Target, a DUF4926 domain-containing protein from Candidatus Omnitrophota: MSRNVILNIGDTIKYSGECTGIIEKIRIISTGNYIEQYEYNGNGEDIVLTLRNDHGITNLWLKDTSISKIF

Starting antibody Fv: VH: QVHLVQSGSELKKPGASVKVSCKASGYTFTNYNMKWVRQAPGQGLEWMGWIRPLSGRPAYAQGFTGRFVFSLDTSVDTAFLEISSLKTEDTGIYYCATTPWSADDDDDDSFFALRVWGRGTLVTVSS VL: QSVLTQPPSASGTPGQSVNISCSGSSSLIGKNDVYWYQQLPGTAPKLLIYRNNKRPSGVPDRFSGSKSDTSASLAISGLRSEDEADYYCATFDFSQRATLFGGGTKLTVL

Co-folded model of the target and the binder:
């Protein structure tokens, strides 16, 4: 069972195993809107996160992506 | 038209409590955090923190983790700031602010820009 | 700890230009976008500049912003009496997950 995770701008997440980043932007692909919170239930087909890390910016499409929240 | 309508001025004595309201309209309330900013008389802007409507979880800036409580009622799109055990140094104007994204922007973001502000609620604490 | 420093005051005459500075560390200003707010007397603050140099709809192009690693600047050209206000720089510090405001600059138009 996957728990629903509420993603907020400013949260730190772990993705792709060992990578981490701070959520800077949450974008709804279908509308182009940016939002500050999203309830992720394991299906992120319509969501792109912009993550800030030590080396720059990474855009992460949540389709089929395993993530967990650290803070 | 995004609007934030704040409750009216308050005059309180030290030791009392106050609850300021901020009613939002014109955007999807649960998509965007509600931010709170304090301005003491003659002073600058001071970040108090935010509350996340979807989770209901507040995040407080350093110095605001005690007597200050953010809350909300999503059924009426309203955020609240409650200050307990009021002190005279709590006197000031308390603003709510938010950042709904607008298609009129030519860029992909503005979450950290406080685009819409309430008029502010003056809280005066004096003996 | 992290601080955005602004001069407490600035002045200019109508028709001229003024710059208002905002200083901070490279880990703050260099890494994060800078925002500017105008607060006219007796009113709530208003967003003036976002993401270092962008203007929201309705802000005249005589307001412009720029940034370096440790400093940001708000430039106001063609100065008018209605520009007399307090101006605040701000940034969102991802390490603190909080907005930091500069101390504000009171602009007087003489």
């Amino acid at each position: 069972m996957s728990r629903n995770v509420i993603l907020n701008i400013g949260d730190t997440i772990k993705y792709s195993g060992e990578c981490t980043g701070i959520i800077e932007k949450i974008r709804i692909i279908s509308t182009g809107n940016y939002i500050e919170q999203y309830e992720y239930n394991g299906n992120g087909e319509d969501i792109v996160l912009t993550l800030r890390n030590d080396h720059g910016i990474t855009n992460l499409w949540l389709k089929d992506t395993s993530i967990s929240k650290i803070f | 038209q995004v609007h934030l309508v704040q409750s009216g001025s308050e005059l309180k004595k030290p030791g009392a409590s106050v609850k300021v309201s901020c009613k939002a309209s014109g955007y999807t309330f649960t998509n965007y955090n509600m931010k709170w900013v304090r301005q003491a008389p003659g002073q600058g802007l001071e970040w108090m923190g935010w509350i996340r409507p979807l989770s209901g979880r507040p995040a407080y800036a350093q110095g605001f983790t005690g007597r200050f409580v953010f809350s909300l009622d999503t059924s009426v799109d309203t955020a609240f700031l409650e200050i307990s055990s009021l002190k005279t140094e709590d006197t000031g104007i308390y603003y709510c602010a938010t950042t709904p994204w607008s298609a009129d922007d030519d860029d992909d973001d503005s979450f950290f820009a406080l685009r819409v502000w309430g008029r502010g609620t003056l809280v005066t604490v004096s003996s | 700890q992290s601080v955005l420093t602004q001069p407490p005051s600035a002045s200019g005459t109508p028709g001229q230009s003024v710059n208002i500075s905002c200083s901070g560390s490279s880990s703050l200003i260099g890494k994060n976008d800078v925002y500017w707010y105008q607060q006219l007397p007796g009113t709530a603050p208003k967003l003036l500049i976002y993401r270092n140099n962008k203007r929201p709809s309705g802000v005249p192009d005589r307001f412009s912003g720029s940034k370096s690693d440790t400093s940001a600047s708000l430039a106001i050209s063609g100065l008018r009496s209605e520009d007399e206000a307090d101006y605040y720089c701000a940034t969102f510090d991802f390490s603190q997950r909080a907005t930091l405001f500069g101390g504000g600059t009171k602009l007087t138009v003489l």

The site spans strand residues including Ile6, Asn8, Ile22, Glu24, Lys25, Gln37 and Arg52, together with Ile9 and a loop from Gly32 to Glu36. Numbering is sequential along each chain. Binder residues are always marked heavy or light, and unmarked residues belong to the target. All structures and binding effects are computed, not measured. Each round is compared with the incumbent, the best design so far.

In round 1, light F94W+R97T is predicted to leave binding about unchanged. In CDR-L3, light Trp94 covers Ile22, Glu24 and Arg52 as the phenylalanine does. Light Thr97 gives up the arginine's hydrogen bonds to Thr12 and the Gly10 backbone, so either these matter little here or the larger ring compensates. The starting design remains the incumbent.

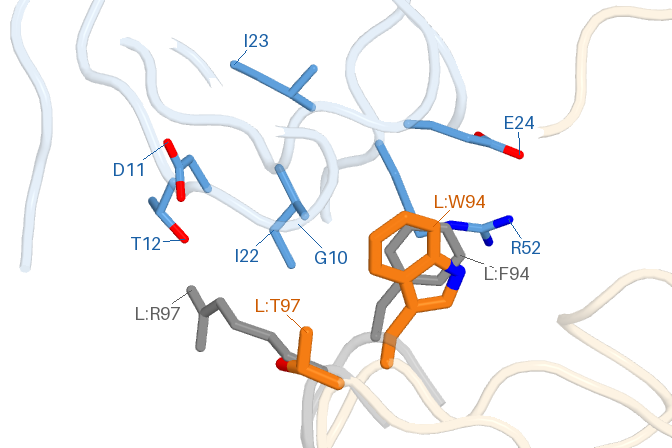
Light F94W+R97T near Gly10, Thr12, Ile22, Glu24 and Arg52, with old side chains gray, new ones orange and target residues blue. In every panel, a dashed line is a polar contact in that particular model; a bond that most other predictions lack is treated as absent in the text.

For round 2, our model estimates that heavy R52G+D109Y+F111V boosts binding. In CDR-H3, heavy position 109 moves from Lys25 to Tyr34, where an aromatic partner is plausibly welcome. Heavy Val111 keeps Ile9 and Glu36 but lets go of Glu24, Lys25 and Tyr34, while heavy Gly52 in CDR-H2 only grazes Asn8 and Gln37. Hydrogen bonds form from heavy Asn33 to Asn8 and from light Asn32 to Arg52. No swap can be credited alone, and all three are carried forward.

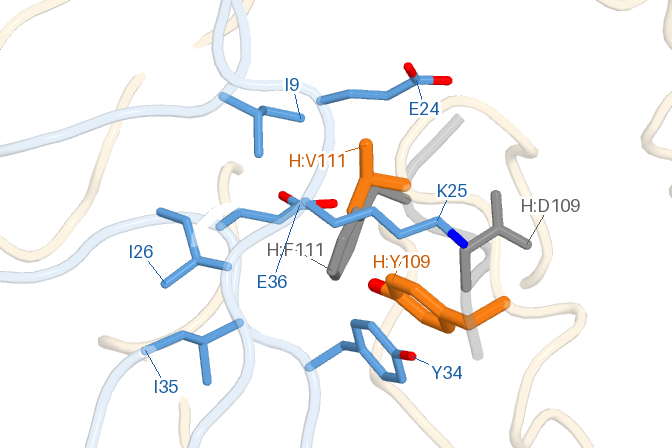
Heavy F111V+D109Y near Ile9, Glu24, Lys25, Tyr34 and Glu36.

With heavy N33L+W101Y in round 3, predicted binding goes up. Heavy Leu33 in CDR-H1 forfeits the hydrogen bond to Asn8 but keeps its backbone bond to Glu36 and adds packing against Gln37. Heavy Tyr101 lies against Asn33 and Tyr34, as the tryptophan does. Heavy Ala103 now meets Gly32 and bonds through its backbone to Asn33, and heavy Tyr109 reaches Lys25, suggesting a better-seated CDR-H3 even though heavy Val111 leaves Ile9 and Glu36. This variant becomes the incumbent.

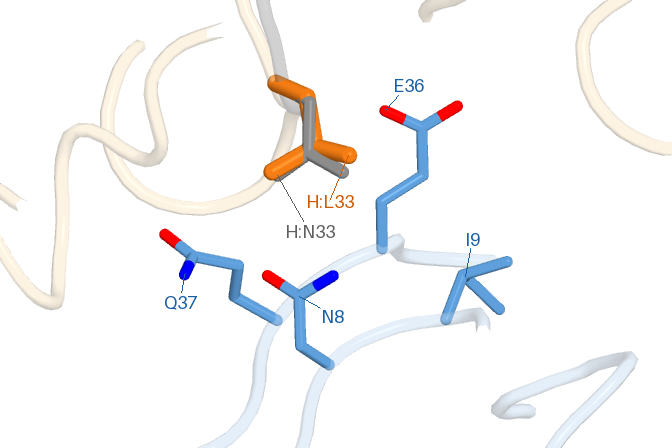
Heavy N33L near Asn8, Ile9, Glu36 and Gln37.

In round 4, heavy R57N+T99N with light N32E is predicted to strengthen binding. Light Glu32 in CDR-L1 turns a hydrogen bond with Arg52 into a salt bridge, and heavy Asn57 removes a positive charge near Lys69. These electrostatic changes may outweigh the hydrogen bond to Glu36 lost at heavy position 99. Heavy Leu33, Trp50 and Val111 also close around Ile9. All three swaps join the incumbent.

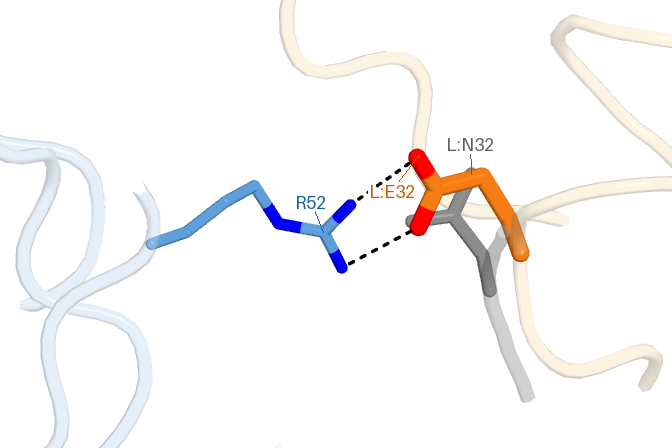
Light N32E beside Arg52.

For round 5, our model estimates that heavy L33Q+Y101A+Y109D sharply diminishes binding. Heavy Gln33 holds Glu36 but not the leucine's other neighbours, Asn8, Ile9 and Gln37. Heavy Ala101 no longer reaches Tyr34. Heavy Asp109 gains a salt bridge with Lys25, which apparently cannot repay the lost hydrophobic and aromatic packing. The incumbent stays.

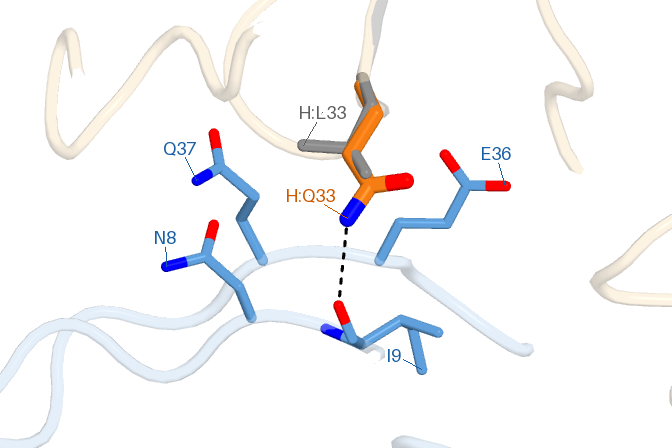
Heavy L33Q near Asn8, Ile9, Glu36 and Gln37.

With heavy L33Q+P53N+V111H in round 6, predicted binding goes down. Heavy Gln33 hydrogen-bonds to Asn8 and the Ile9 backbone, heavy Asn53 makes a backbone bond to Gln37, and heavy His111 bonds to Glu36. However, heavy Trp50 leaves Ile9, heavy Leu54 leaves Tyr38, and heavy Ala103 leaves Gly32. Polar groups must shed water to bind, so the extra bonds may be worth less than this packing. The swaps are dropped.

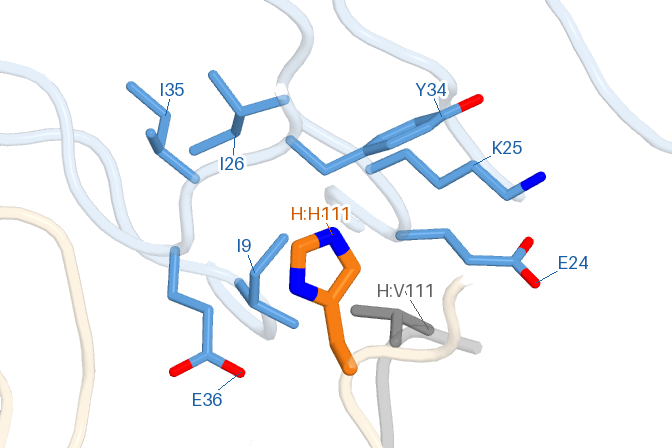
Heavy V111H near Ile9, Lys25, Tyr34, Ile35 and Glu36.

In round 7, heavy T30S+Y32D+L54I is predicted to weaken binding greatly. The antibody adopts a different pose, with heavy Ile54 against Tyr15 and Ser16 instead of Ile6, Gln37 and Tyr38. In the incumbent, heavy Thr30 is peripheral, whereas heavy Tyr32 lies along Tyr34, Ile35 and Glu36 and bonds to the Tyr34 backbone. Replacing that ring with a short acid beside Glu36 is a plausible cause, though it is not isolated. None of the swaps is kept.

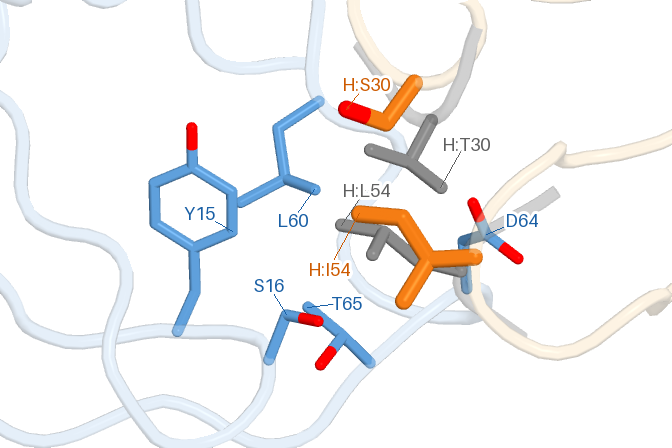
Heavy L54I+T30S near Tyr15, Ser16 and Asp64, with the old binder laid onto the new pose.

For round 8, our model estimates that heavy L33N+S102D diminishes binding. Heavy Asn33 regains its hydrogen bond to Asn8 but loses the leucine's packing, including that against Ile9. Heavy Asp102 finds no stable partner, where the serine only brushes Asn33, and neighbouring heavy Ala103 detaches from Gly32 and Asn33. Either change could be responsible, and the incumbent stands.

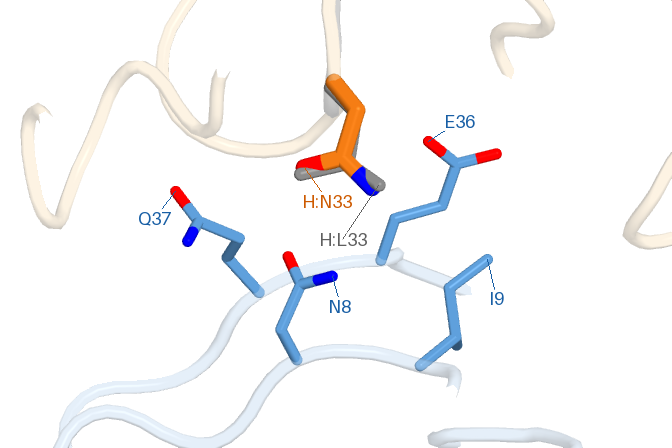
Heavy L33N near Asn8, Ile9, Glu36 and Gln37.

With heavy Y101F+Y109T in round 9, predicted binding goes down. Both new residues still touch Tyr34, but heavy Phe101 loses Asn33 and heavy Thr109 loses Lys25. Each tyrosine seems useful for spanning two target residues, and a new salt bridge from heavy Asp107 to Arg27 does not make up the difference. Both tyrosines are retained.

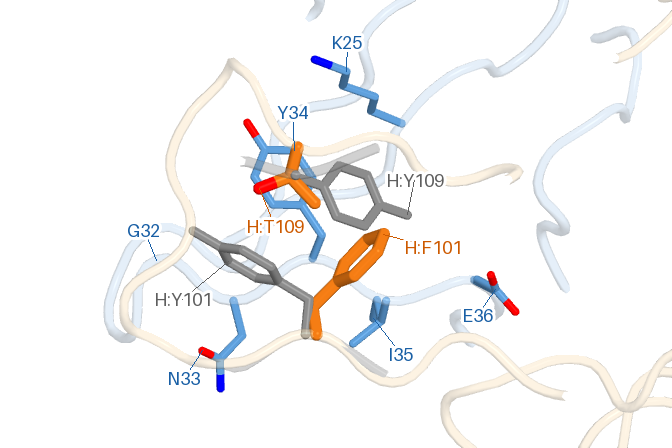
Heavy Y109T+Y101F near Lys25, Asn33 and Tyr34.

In round 10, heavy K35H+S55Q is predicted to weaken binding greatly. In the incumbent, heavy Lys35 forms a salt bridge with Glu36, and heavy Ser55 touches Ile6 and hydrogen-bonds to Gln37. A shorter, mostly neutral histidine would replace that lysine poorly, but the variant cannot be placed reliably, so there are no new contacts to test this explanation. It is discarded.

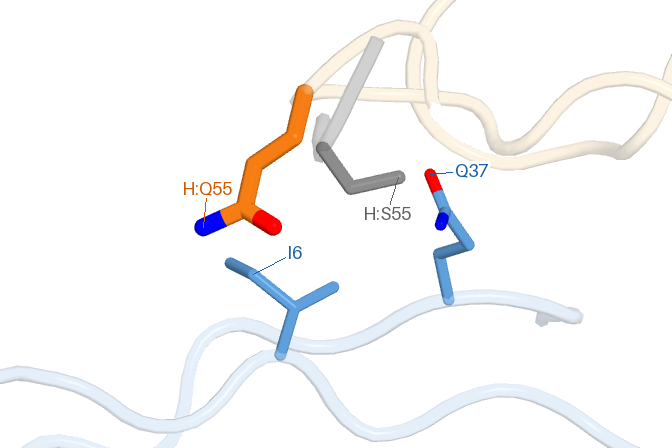
Heavy S55Q near Ile6 and Gln37, with the variant laid onto the earlier design's pose.

For round 11, our model estimates that heavy Y101W+A103T+Y109L diminishes binding. Heavy Trp101 preserves contact with Asn33 and Tyr34, but heavy Leu109 keeps Tyr34 without Lys25. Heavy Thr103 loses the alanine's hold on Gly32 and Asn33, perhaps because a branched side chain fits poorly so close to the loop. Heavy Asp108 picks up a salt bridge with Lys25, yet the incumbent stays ahead.

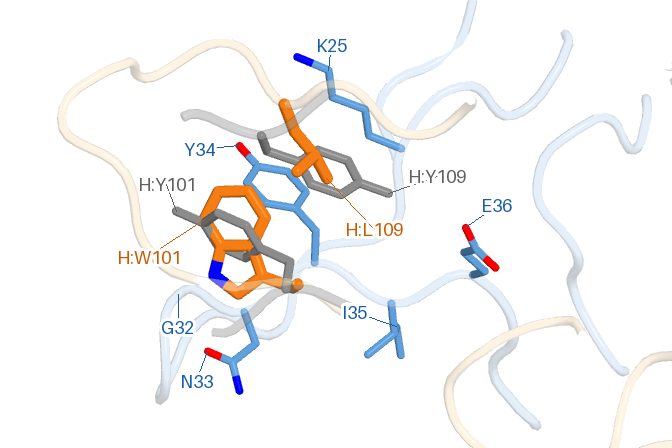
Heavy Y101W+Y109L near Lys25, Asn33 and Tyr34.

With heavy L33N and light F94Y+R97N in round 12, predicted binding goes down steeply. Heavy Asn33 again trades packing for a bond to Asn8, and heavy Ala103 again leaves the loop. Light Tyr94 loses Glu24, while light Asn97 gives up the arginine's bond to the Gly10 backbone and its salt bridge with Asp11. Since that arginine is replaced without net cost in round 1, its loss may not explain the drop alone. The variant is set aside.

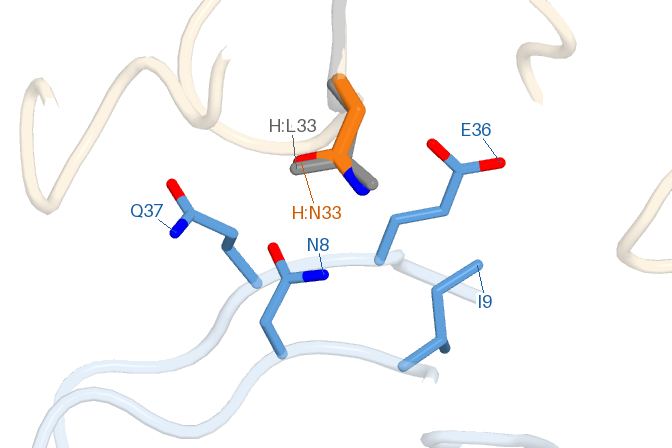
Heavy L33N beside Asn8, Ile9, Glu36 and Gln37.

In round 13, heavy Y32H+N99W+Y109D is predicted to weaken binding greatly. Heavy His32 hydrogen-bonds to Glu36 but loses the tyrosine's broad contact along the loop. Heavy Trp99 reaches Tyr34, where the asparagine only skims Glu36, and heavy Asp109 pairs with Lys25. These gains seem unable to replace two tyrosines, and the incumbent holds.

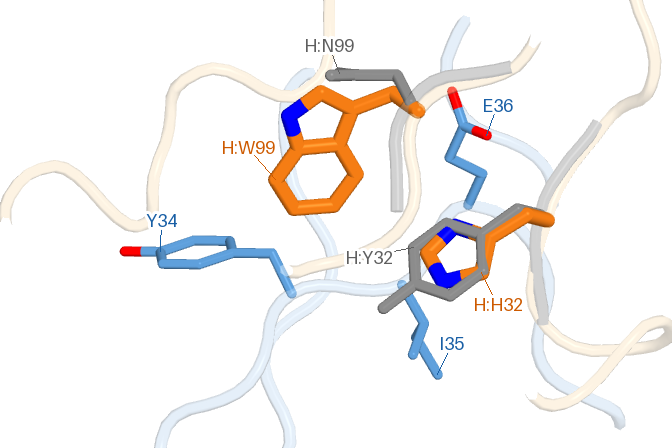
Heavy Y32H+N99W near Tyr34, Ile35 and Glu36.

For round 14, our model estimates that heavy Y32V+L54R sharply diminishes binding. No dependable pose emerges, so any explanation is tentative. Valine lacks the reach and hydroxyl that heavy Tyr32 uses at Tyr34, and arginine brings a charge to the spot where heavy Leu54 rests on Ile6 and Tyr38. Neither swap is kept.

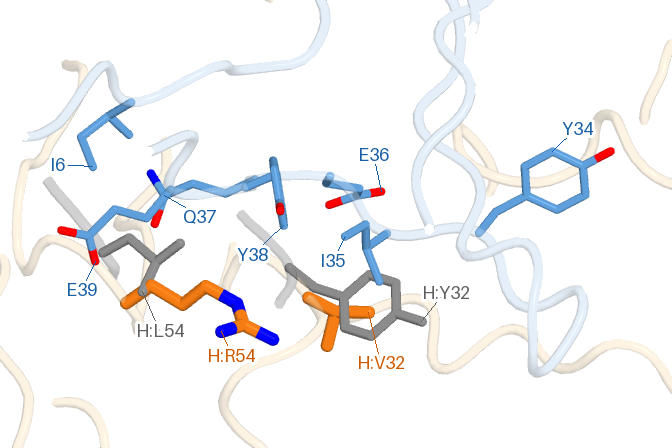
Heavy L54R+Y32V near Ile6 and the stretch from Tyr34 to Glu39.

With heavy Y101H and light E32L+F94V in round 15, predicted binding goes down steeply. Heavy His101 retains Asn33 and Tyr34 and adds a hydrogen bond to the Tyr34 backbone. Light Leu32 still touches Arg52 but cannot form a salt bridge, and light Val94 reaches only Ile22, leaving Glu24 and Arg52. The weakened grip on Arg52 is a likely contributor. The incumbent is unchanged.

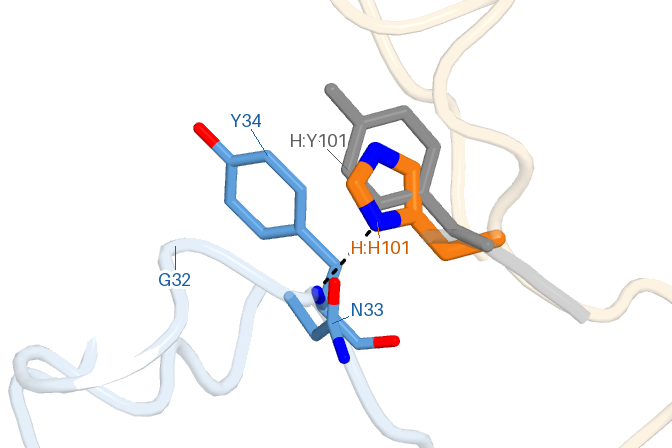
Heavy Y101H near Gly32, Asn33 and Tyr34.

In round 16, heavy L54I+S55F is predicted to weaken binding greatly. Heavy Ile54 keeps the leucine's contacts and adds Glu39, while heavy Phe55 touches Ile6 and Glu39 but loses the serine's hydrogen bond to Gln37. The local contacts hardly explain so large a drop. Added bulk may shift the antibody, since heavy Trp50 leaves Ile9, heavy Ala103 leaves Gly32, and heavy Tyr109 leaves Lys25. The pair is dropped.

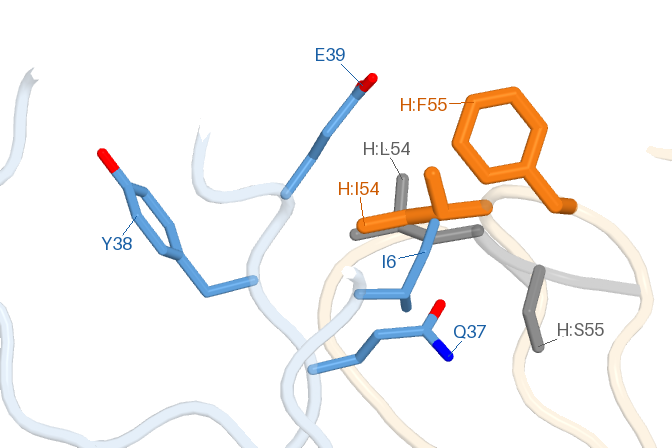
Heavy L54I+S55F near Ile6, Gln37, Tyr38 and Glu39.

For round 17, our model estimates that heavy Y101A+Y109D sharply diminishes binding. Heavy Ala101 loses Tyr34, and heavy Ala103 releases Gly32 and Asn33, while heavy Asp109 again forms a salt bridge with Lys25. Because heavy Leu33 is intact, this pair suffices for a large loss like that of round 5, probably by stripping both rings from Tyr34. The incumbent stays.

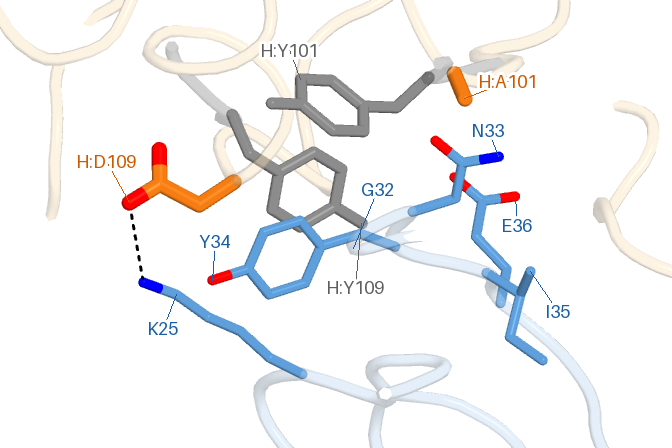
Heavy Y109D+Y101A near Lys25, Gly32, Asn33 and Tyr34.

The best design comes from round 4 and carries heavy N33L+R52G+R57N+T99N+W101Y+D109Y+F111V with light N32E. It has a confidently modelled interface and is predicted to bind far better than the starting antibody.

Final sequence: VH: QVHLVQSGSELKKPGASVKVSCKASGYTFTNYLMKWVRQAPGQGLEWMGWIGPLSGNPAYAQGFTGRFVFSLDTSVDTAFLEISSLKTEDTGIYYCATNPYSADDDDDYSVFALRVWGRGTLVTVSS VL: QSVLTQPPSASGTPGQSVNISCSGSSSLIGKEDVYWYQQLPGTAPKLLIYRNNKRPSGVPDRFSGSKSDTSASLAISGLRSEDEADYYCATFDFSQRATLFGGGTKLTVL

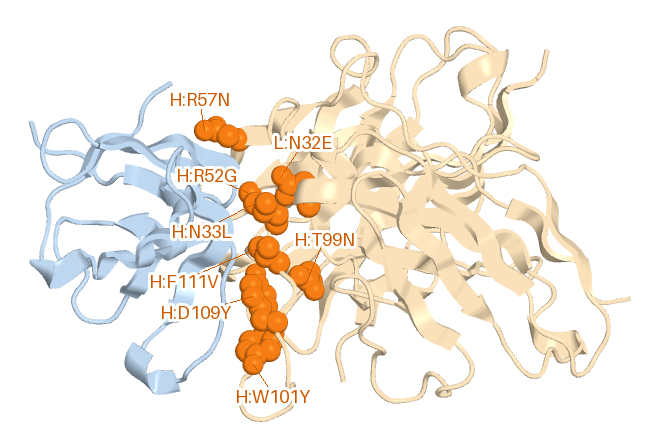
The whole final complex, with the target pale blue, the binder pale orange and side chains that differ from the start as orange spheres.

The predictions favor a binder that wraps the Gly32 to Glu36 loop, with tyrosines at heavy positions 32, 101 and 109 around Tyr34 and a small heavy Ala103 against Gly32 and Asn33. They favor hydrophobic cover for Ile9 from heavy Leu33, Trp50, Val111 and Phe112, and heavy Leu54 with a small, polar Ser55 beside Ile6 and Gln37. The preferred design pairs heavy Lys35 with Glu36 and light Glu32 with Arg52, and sets an aromatic ring at light position 94 across Ile22, Glu24 and Arg52. Light Arg97 reaches Gly10 and Asp11 but may be replaceable.

The predictions disfavor shrinking the tyrosines, making heavy position 33 polar, enlarging heavy positions 55 or 103, and removing the charges that face Glu36 and Arg52. Trading packing for extra hydrogen bonds or a salt bridge to Lys25 also fares poorly. Because the swaps are made in groups, these preferences for individual positions remain inferences.